# A helical minibinder against RaiA

A leucine flanked by arginines marks this site on RaiA, the ribosome-associated translation inhibitor, offering a small hydrophobic surface amid positive charge.

Target sequence: MDLVLKGRGVRITDQIRRTAEHKLGKLSRLDPKVTRLEVEVTKEPNPRIDGGHRVEVACTTPRRVFRAEAAGEDVATALDQVLKRLERQILSYRGKLRRRRQSHGLESLP

Starting binder, 67 residues: QELSEDELDEIRDKVLLRAIDYRDNEGEKALKKLLGVSEDDDDEFYRFLNNYDFIYRFYRKFILFFQ

Computed backbone of the complex, before any changes:
Amino acid sequence: MDLVLKGRGVRITDQIRRTAEHKLGKLSRLDPKVTRLEVEVTKEPNPRIDGGHRVEVACTTPRRVFRAEAAGEDVATALDQVLKRLERQILSYRGKLRRRRQSHGLESLP
Amino acid sequence: QELSEDELDEIRDKVLLRAIDYRDNEGEKALKKLLGVSEDDDDEFYRFLNNYDFIYRFYRKFILFFQ
């Protein structure tokens, strides 16, 4: 799994990198098919908008890309919210594929 | 086993979805506590949840935990 980290208006420090690796590492444990995580951290110019930091993550699997974004008072808080949103999307998609597979499997058997 | 792999996968994923939606990040912590797993040991956590025999034996406890 590749992790790419990009900053817009904020320097990607070692602390930000370690935090992103620690928190987003759960996604590959949840779904081993995750191949790439692209993370963009943006400093909000107006701190009244969602607490001053925005994080956007694109989570790539062979079948699709899951995207989520959130803001928070710091990068760690924003990452927690993005992580929850991506986990929810991945789990919901797995359920959809399972139900579709069950229907097609029954219809395609002799 | 009485349940198919697809049914066991559905149970596991529903439990995980419920844990994510449980208030203020407390759901996953509560589930790890139920399993006897440290809060920061995601490897053991997913090792338990990816084991079909474990899910089969404990699925009712998982479902009742979040009802």

All structures and outcomes were computed, not measured, with each change judged by how favorable its predicted interface looked.

The binder's first helix initially lay along the target helix bearing Lys84, Leu91 and Arg98. Its second and third helices reached the target's Lys26, Arg29 and Leu30. Each variant was compared with its parent, the best design up to that point.

## The first helix and the loop after it

Provided D21E and R23P were present, the binder's hold on the target was predicted to tighten. At the end of the first helix, Asp21 had formed a salt bridge with the target's Arg88, which Glu21 did not keep. In the loop, Arg23 had made no lasting contact, whereas Pro23 grazed the target's Lys84 and the backbone of neighboring Tyr22 gained a hydrogen bond to that lysine. Proline may have steadied the loop while removing a positive charge near a basic surface, though neither change was tested alone. This variant became the parent.

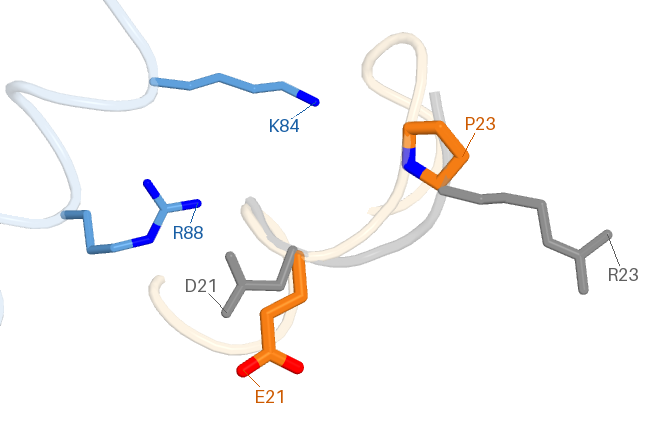
D21E and R23P near the target's Lys84 and Arg88, with old side chains gray, new ones orange and target residues blue. Each close-up shows one of several predicted models, with close polar atoms joined by dashes; a bond that most other predictions lack is treated as absent in the text.

With D9Q, L16I, I20Q and P23Q in place, the binder appeared to fall far short of the parent in predicted binding. No reliable arrangement of the complex emerged. In the parent, Asp9 had rested against the target's Arg98, Leu16 against Leu91, and Ile20 against Lys84, Glu87 and Arg88. Losing an acid, a hydrophobic contact and the loop's proline together may have been too much. The parent was kept.

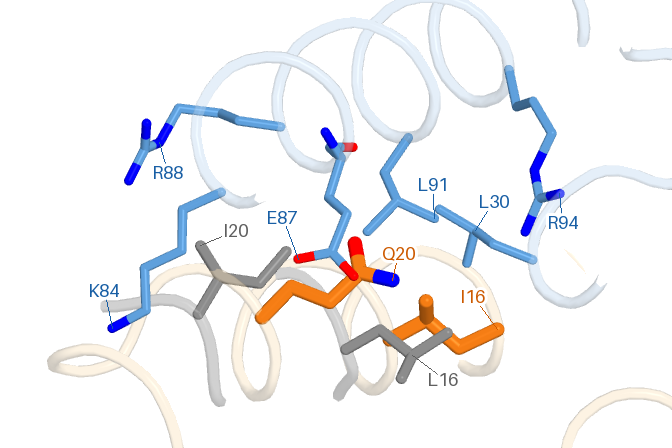
I20Q and L16I laid onto the parent's pose, near the target's Lys84, Glu87, Arg88 and Leu91.

If the binder took on D24K, N25P, E28I and D43N, its complex was expected to form far less readily. Positions 24 and 25 lost their light touch on the target's Lys84, and Tyr22 lost its hydrogen bond. Ile28 could not replace the salt bridge from Glu28 to the target's Lys26, while Asn43 reduced the salt bridge with Arg29 to a hydrogen bond. Removing three acids and adding a lysine probably suited this basic site poorly, and the changes were dropped.

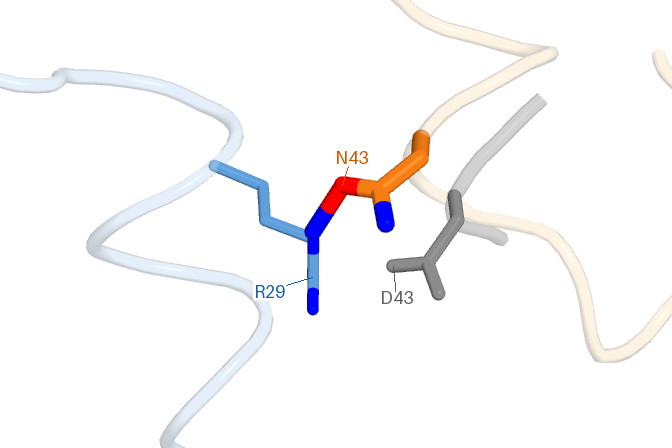
D43N beside the target's Arg29.

When E10Q, D13S, Y22L and Y46K were modeled, the complex was strongly destabilized. The binder could not be placed with confidence, so only the old contacts offered clues. Glu10 had paired with the target's Arg98, Asp13 with Arg94 and Arg98, and Tyr46 had leaned on Arg29 and Leu30. Neutralizing the acids and putting a lysine beside an arginine plausibly weakened both patches. The parent stayed.

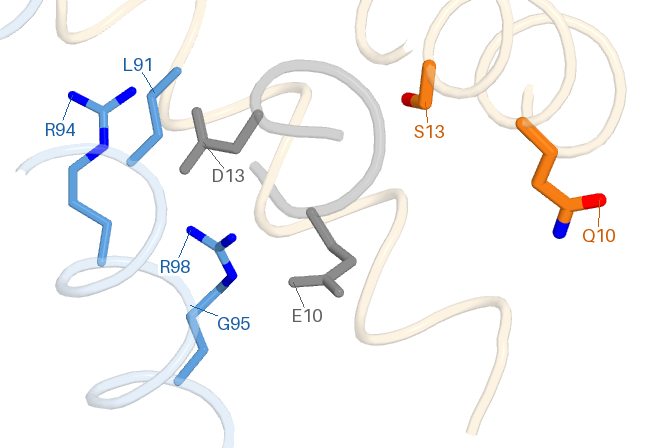
D13S and E10Q laid onto the parent's pose, near the target's Leu91, Arg94 and Arg98.

With I20L in place, predicted binding rose. Leu20 lay against the target's Lys84, Glu87 and Arg88, as isoleucine had, and its backbone added a hydrogen bond to Lys84. The carbon stretches of these charged side chains can cradle a hydrophobic residue. Leucine branches farther from the backbone and favors helices more than isoleucine, which may have let this turn settle better. The variant became the parent.

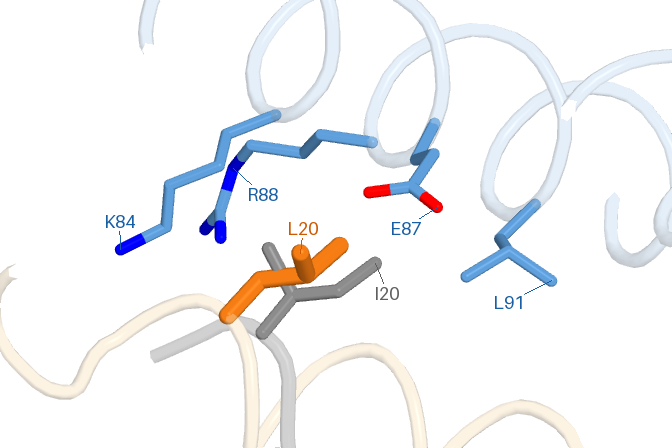
I20L among the target's Lys84, Glu87, Arg88 and Leu91.

## The arginine cluster and the flanking contacts

Provided D9E and K32A were present, the modeled hold on the target loosened. Asp9 had only rested on the target's Arg98, whereas the longer Glu9 formed salt bridges with Arg94 and Arg98. However, the binder's Glu10 lost its bridge to Arg98, Leu17 left Arg88, and Glu28 approached the like-charged Glu87. Position 32 touched the target in neither form, so any cost of alanine there was probably indirect. The pair was not retained.

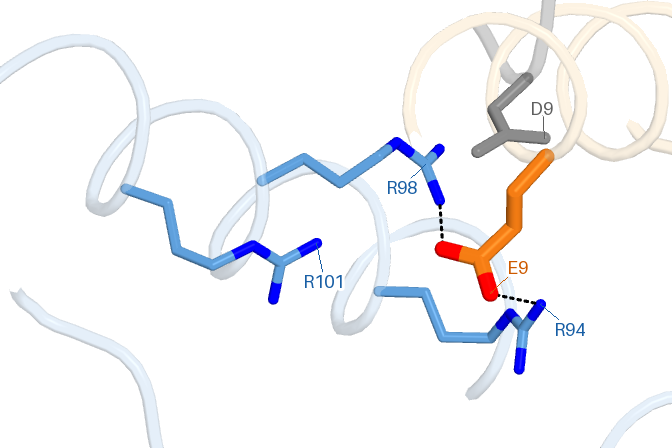
D9E facing the target's Arg94, Arg98 and Arg101.

With E10P, L20A, E28D and Y46R in place, the binder appeared to underperform the parent by a wide margin in the prediction. No trustworthy pose was found. Proline could have disrupted the first helix where Glu10 had bridged to the target's Arg98, and alanine removed most of the Leu20 side chain. Asp28 had less reach toward the target's Lys26, and Arg46 put positive charge where tyrosine had met Arg29. None was carried forward.

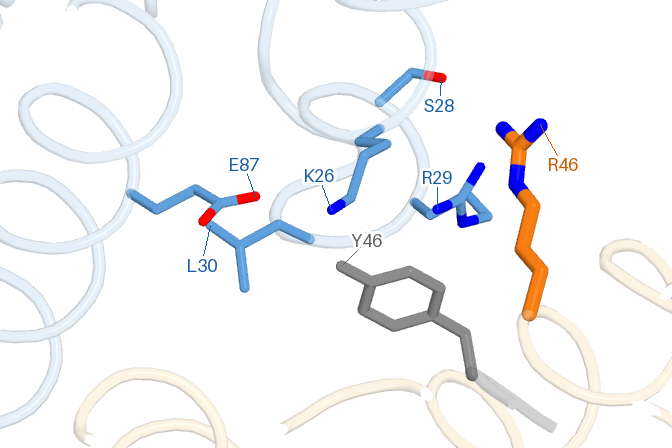
Y46R near the target's Lys26, Arg29 and Leu30.

If the binder underwent R12Y, L16H, L17E and E21P, the complex was predicted to form much less readily. Its geometry was left unresolved. Replacing Arg12 removed a positive charge near the target's Arg94 and Arg98, but Leu16 and Leu17, which had covered Leu91, both became polar. That loss of hydrophobic cover, along with a proline at the helix end, may have outweighed any relief. The parent stood.

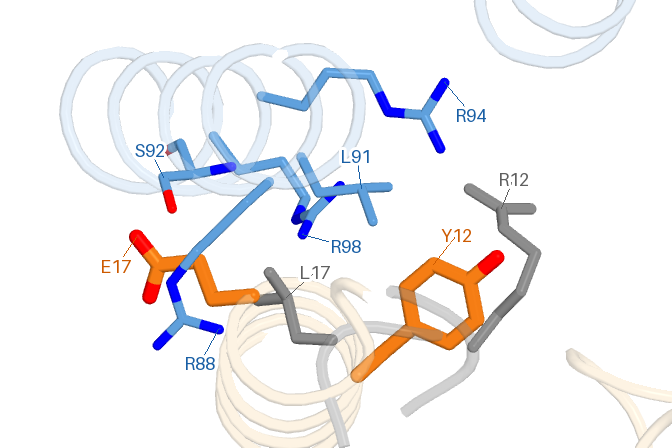
R12Y and L17E laid onto the parent's pose, near the target's Arg88, Leu91, Arg94 and Arg98.

When D13F and D43F were modeled, the complex was greatly destabilized. No dependable binding mode remained. Asp13 had formed salt bridges with the target's Arg94 and Arg98, and Asp43 with Arg29. Aromatic rings can stack on arginine, but here they apparently could not stand in for charge pairing. Both changes were discarded.

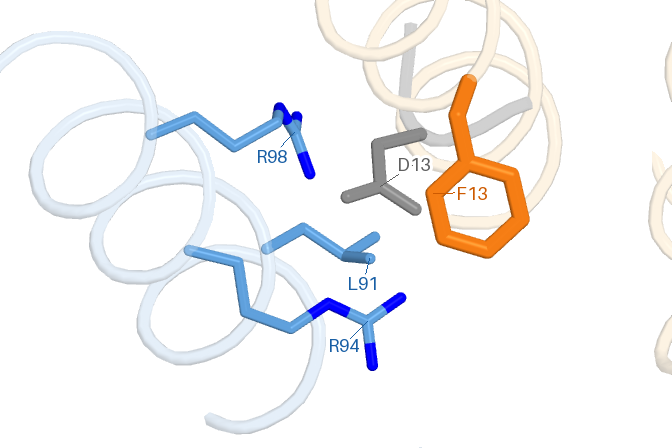
D13F laid onto the parent's pose, beside the target's Leu91, Arg94 and Arg98.

With R12H and D42M in place, predicted binding fell sharply. The binder's placement became uncertain. Arg12 had sat near the target's like-charged Arg94 and Arg98, and Asp42 had only brushed Lys26, so the old contacts did little to explain so large a loss. The parent was unchanged.

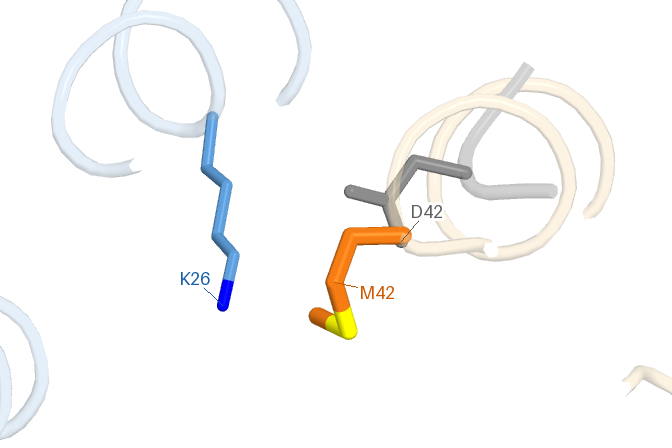
D42M near the target's Lys26.

Provided L20F and D42E were present, the binder's grip was expected to loosen greatly. Glu42 reached the target's Lys26 and made a salt bridge. Phe20, however, lay against Glu87 and Leu91 and traded its backbone hydrogen bond from Lys84 to Arg88, while the binder's Asp24 also lost its bond to Lys84. The ring may have been too bulky for leucine's seat. Neither change was kept.

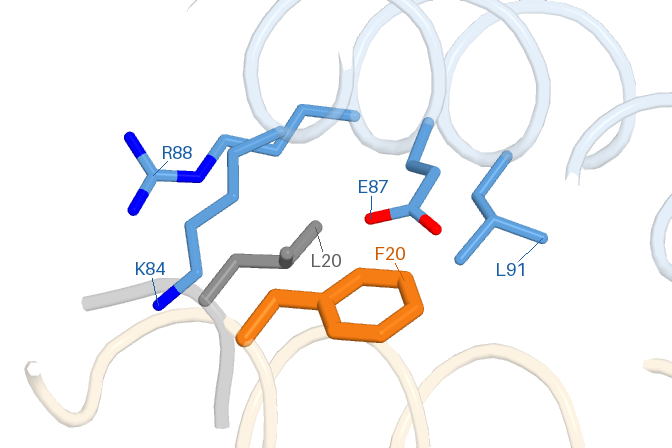
L20F among the target's Lys84, Glu87, Arg88 and Leu91.

With E2N, D9E, V37I and D43E in place, the binder was predicted to outbind the parent. Glu9 now formed salt bridges with the target's Arg94, Arg98 and Arg101, although Glu10 gave up its bridge to Arg98. Glu43 preserved the pairing with Arg29, and positions 2 and 37 stayed off the interface. The binder's Arg12 gained hydrogen bonds to the backbone of the target's Arg29 and Leu30. Since D9E had also appeared in a weaker variant, its value may have depended on its companions. All four changes passed into the new parent.

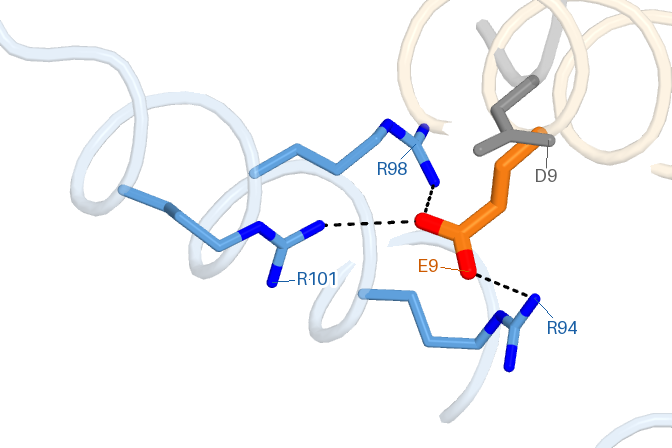
D9E with the target's Arg94, Arg98 and Arg101.

## The second helix and the edges of the interface

If the binder carried E28R, its complex was expected to form far less readily. Glu28 had paired with the target's Lys26, whereas Arg28 set a like charge beside that lysine and bridged to Glu87 instead. Farther away, the binder's Glu9 lost its bridge to Arg101. This lone change suggested that the new ion pair could not make up for reversing the charge next to Lys26. Glu28 was retained.

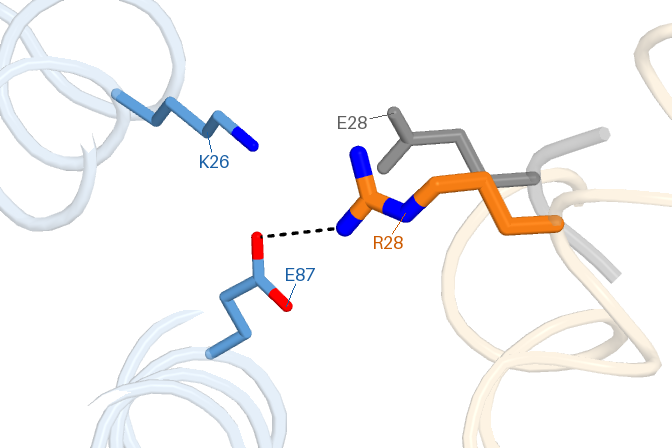
E28R between the target's Lys26 and Glu87.

When L3Y was modeled, the complex was destabilized. Neither residue at this position near the binder's N-terminus held a contact with the target. The binder's Tyr46 slipped off the target's Leu30, but the contacts did not show why. Leu3 stayed.

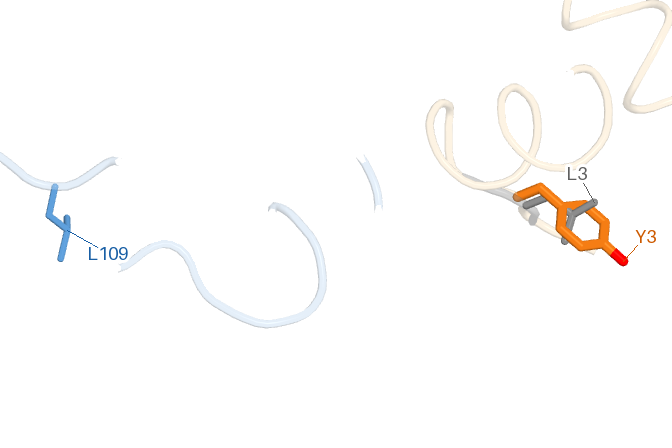
L3Y with the target's Leu109.

With E7D and E43I in place, computed binding dropped steeply. Position 7 remained off the interface, while Ile43 gave up the salt bridge to the target's Arg29. The binder's Arg12 also lost its backbone partners, and Glu9 its bridge to Arg94. Losing the acid at 43 was the more direct explanation, though aspartate at 7 could have weakened the helix. The parent was kept.

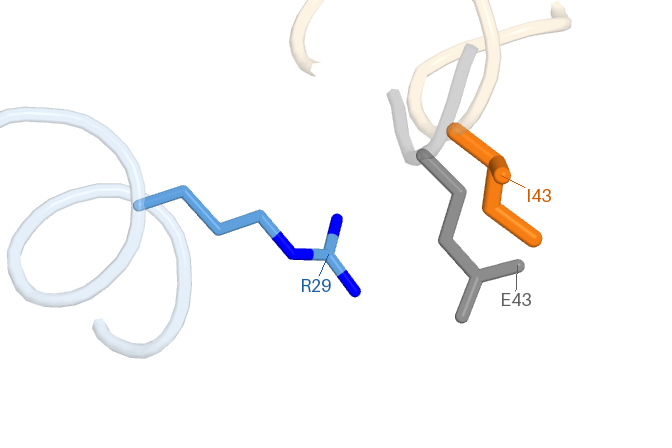
E43I beside the target's Arg29.

Provided L8Y was present, the predicted hold loosened markedly. Neither Leu8 nor Tyr8 engaged the target, yet the adjacent Glu9 lost its salt bridge with the target's Arg94 and its close fit against Arg98. The larger ring may have disturbed the binder's own packing and shifted the first helix. The change was dropped.

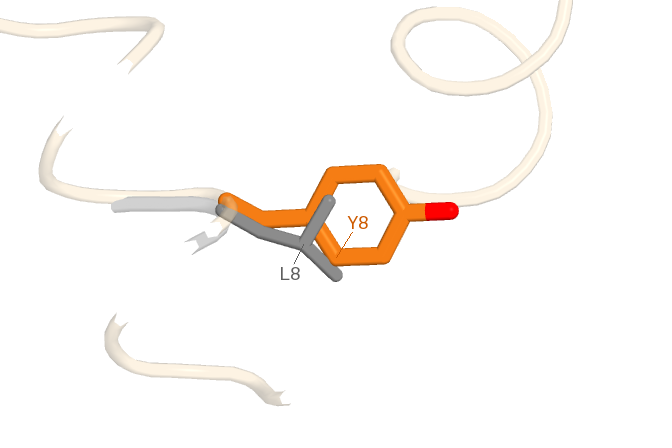
L8Y, with no target residue close enough to be drawn.

With D6W, I11V, L20F and I63Y in place, the binder appeared far weaker than the parent in the model. Trp6 lay against the target's Arg98 and Gln102 but forfeited the salt bridge from Asp6 to Arg101. Phe20 again moved from Lys84 toward Leu91. The binder's Glu10 gained bridges to Arg98 and Arg99, while Glu9 lost those to Arg94 and Arg101, suggesting a displaced helix. Positions 11 and 63 made no target contact. The parent remained.

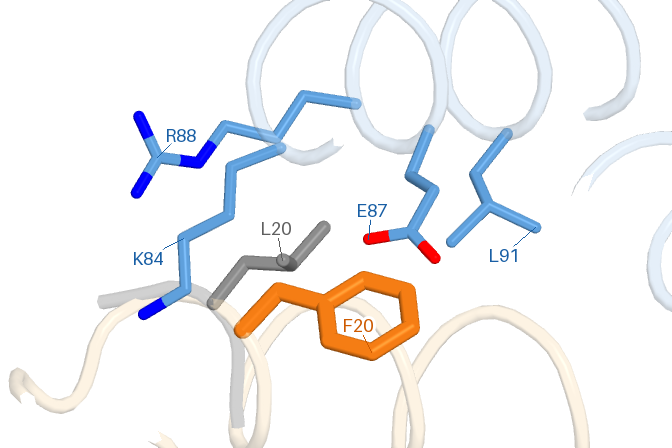
L20F beside the target's Lys84, Glu87, Arg88 and Leu91.

If the binder underwent E7Q, L8Y, L17I and D24E, the complex was predicted to form much less readily. Ile17 still met the target's Leu91, Glu24 kept the backbone bond to Lys84, and positions 7 and 8 stayed clear of the target. Nevertheless, the binder's Glu9 eased off Arg98 and Arg12 lost its hydrogen bonds. L8Y had been costly alone and may have sufficed to explain the result. The variant was set aside.

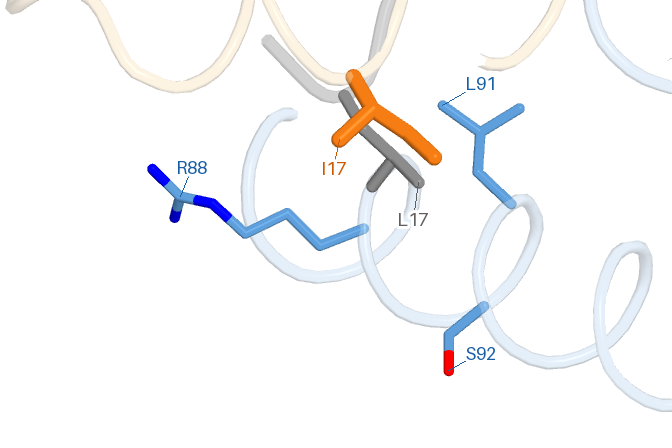
L17I near the target's Arg88, Leu91 and Ser92.

## The assembled interface

The best design carried E2N, D9E, I20L, D21E, R23P, V37I and D43E. Its modeled interface was confident, and its predicted binding was far better than that of the starting binder.

Final sequence: QNLSEDELEEIRDKVLLRALEYPDNEGEKALKKLLGISEDDDEEFYRFLNNYDFIYRFYRKFILFFQ

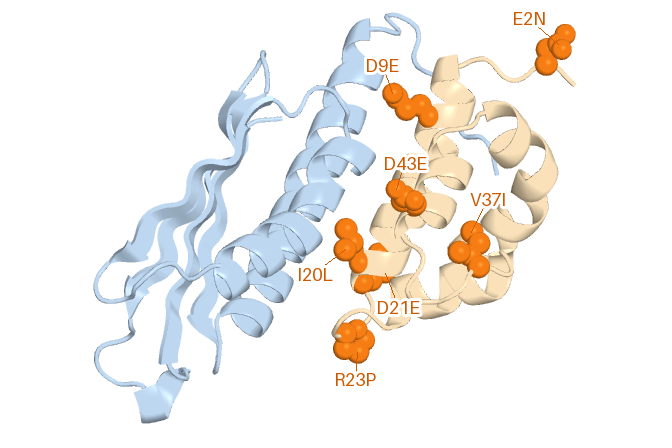
The final complex, with the target pale blue, the binder pale orange and the side chains that differ from the start as orange spheres.

The predictions favored an acidic binder face with a compact hydrophobic center. Binder Asp6, Glu9 and Asp13 met the target's cluster of Arg94, Arg98 and Arg101. Leu16 and Leu17 covered the target's Leu91, and Leu20 nested against Lys84, Glu87 and Arg88, with the backbone of the following loop also holding Lys84. On the other flank, binder Glu28 and Asp42 paired with Lys26, Glu43 paired with Arg29, and Tyr46 lay across Arg29 and Leu30. Arg12 bonded to the target backbone there despite the positive charge nearby.

Single changes gave the clearest guidance, favoring leucine over isoleucine at 20, glutamate over arginine at 28, and leucine over tyrosine at 3 and 8, even though those two lay off the interface. Less directly, the combined changes argued against stripping out the interface acids, making the central leucines polar, putting phenylalanine at 20, or introducing proline within the first helix.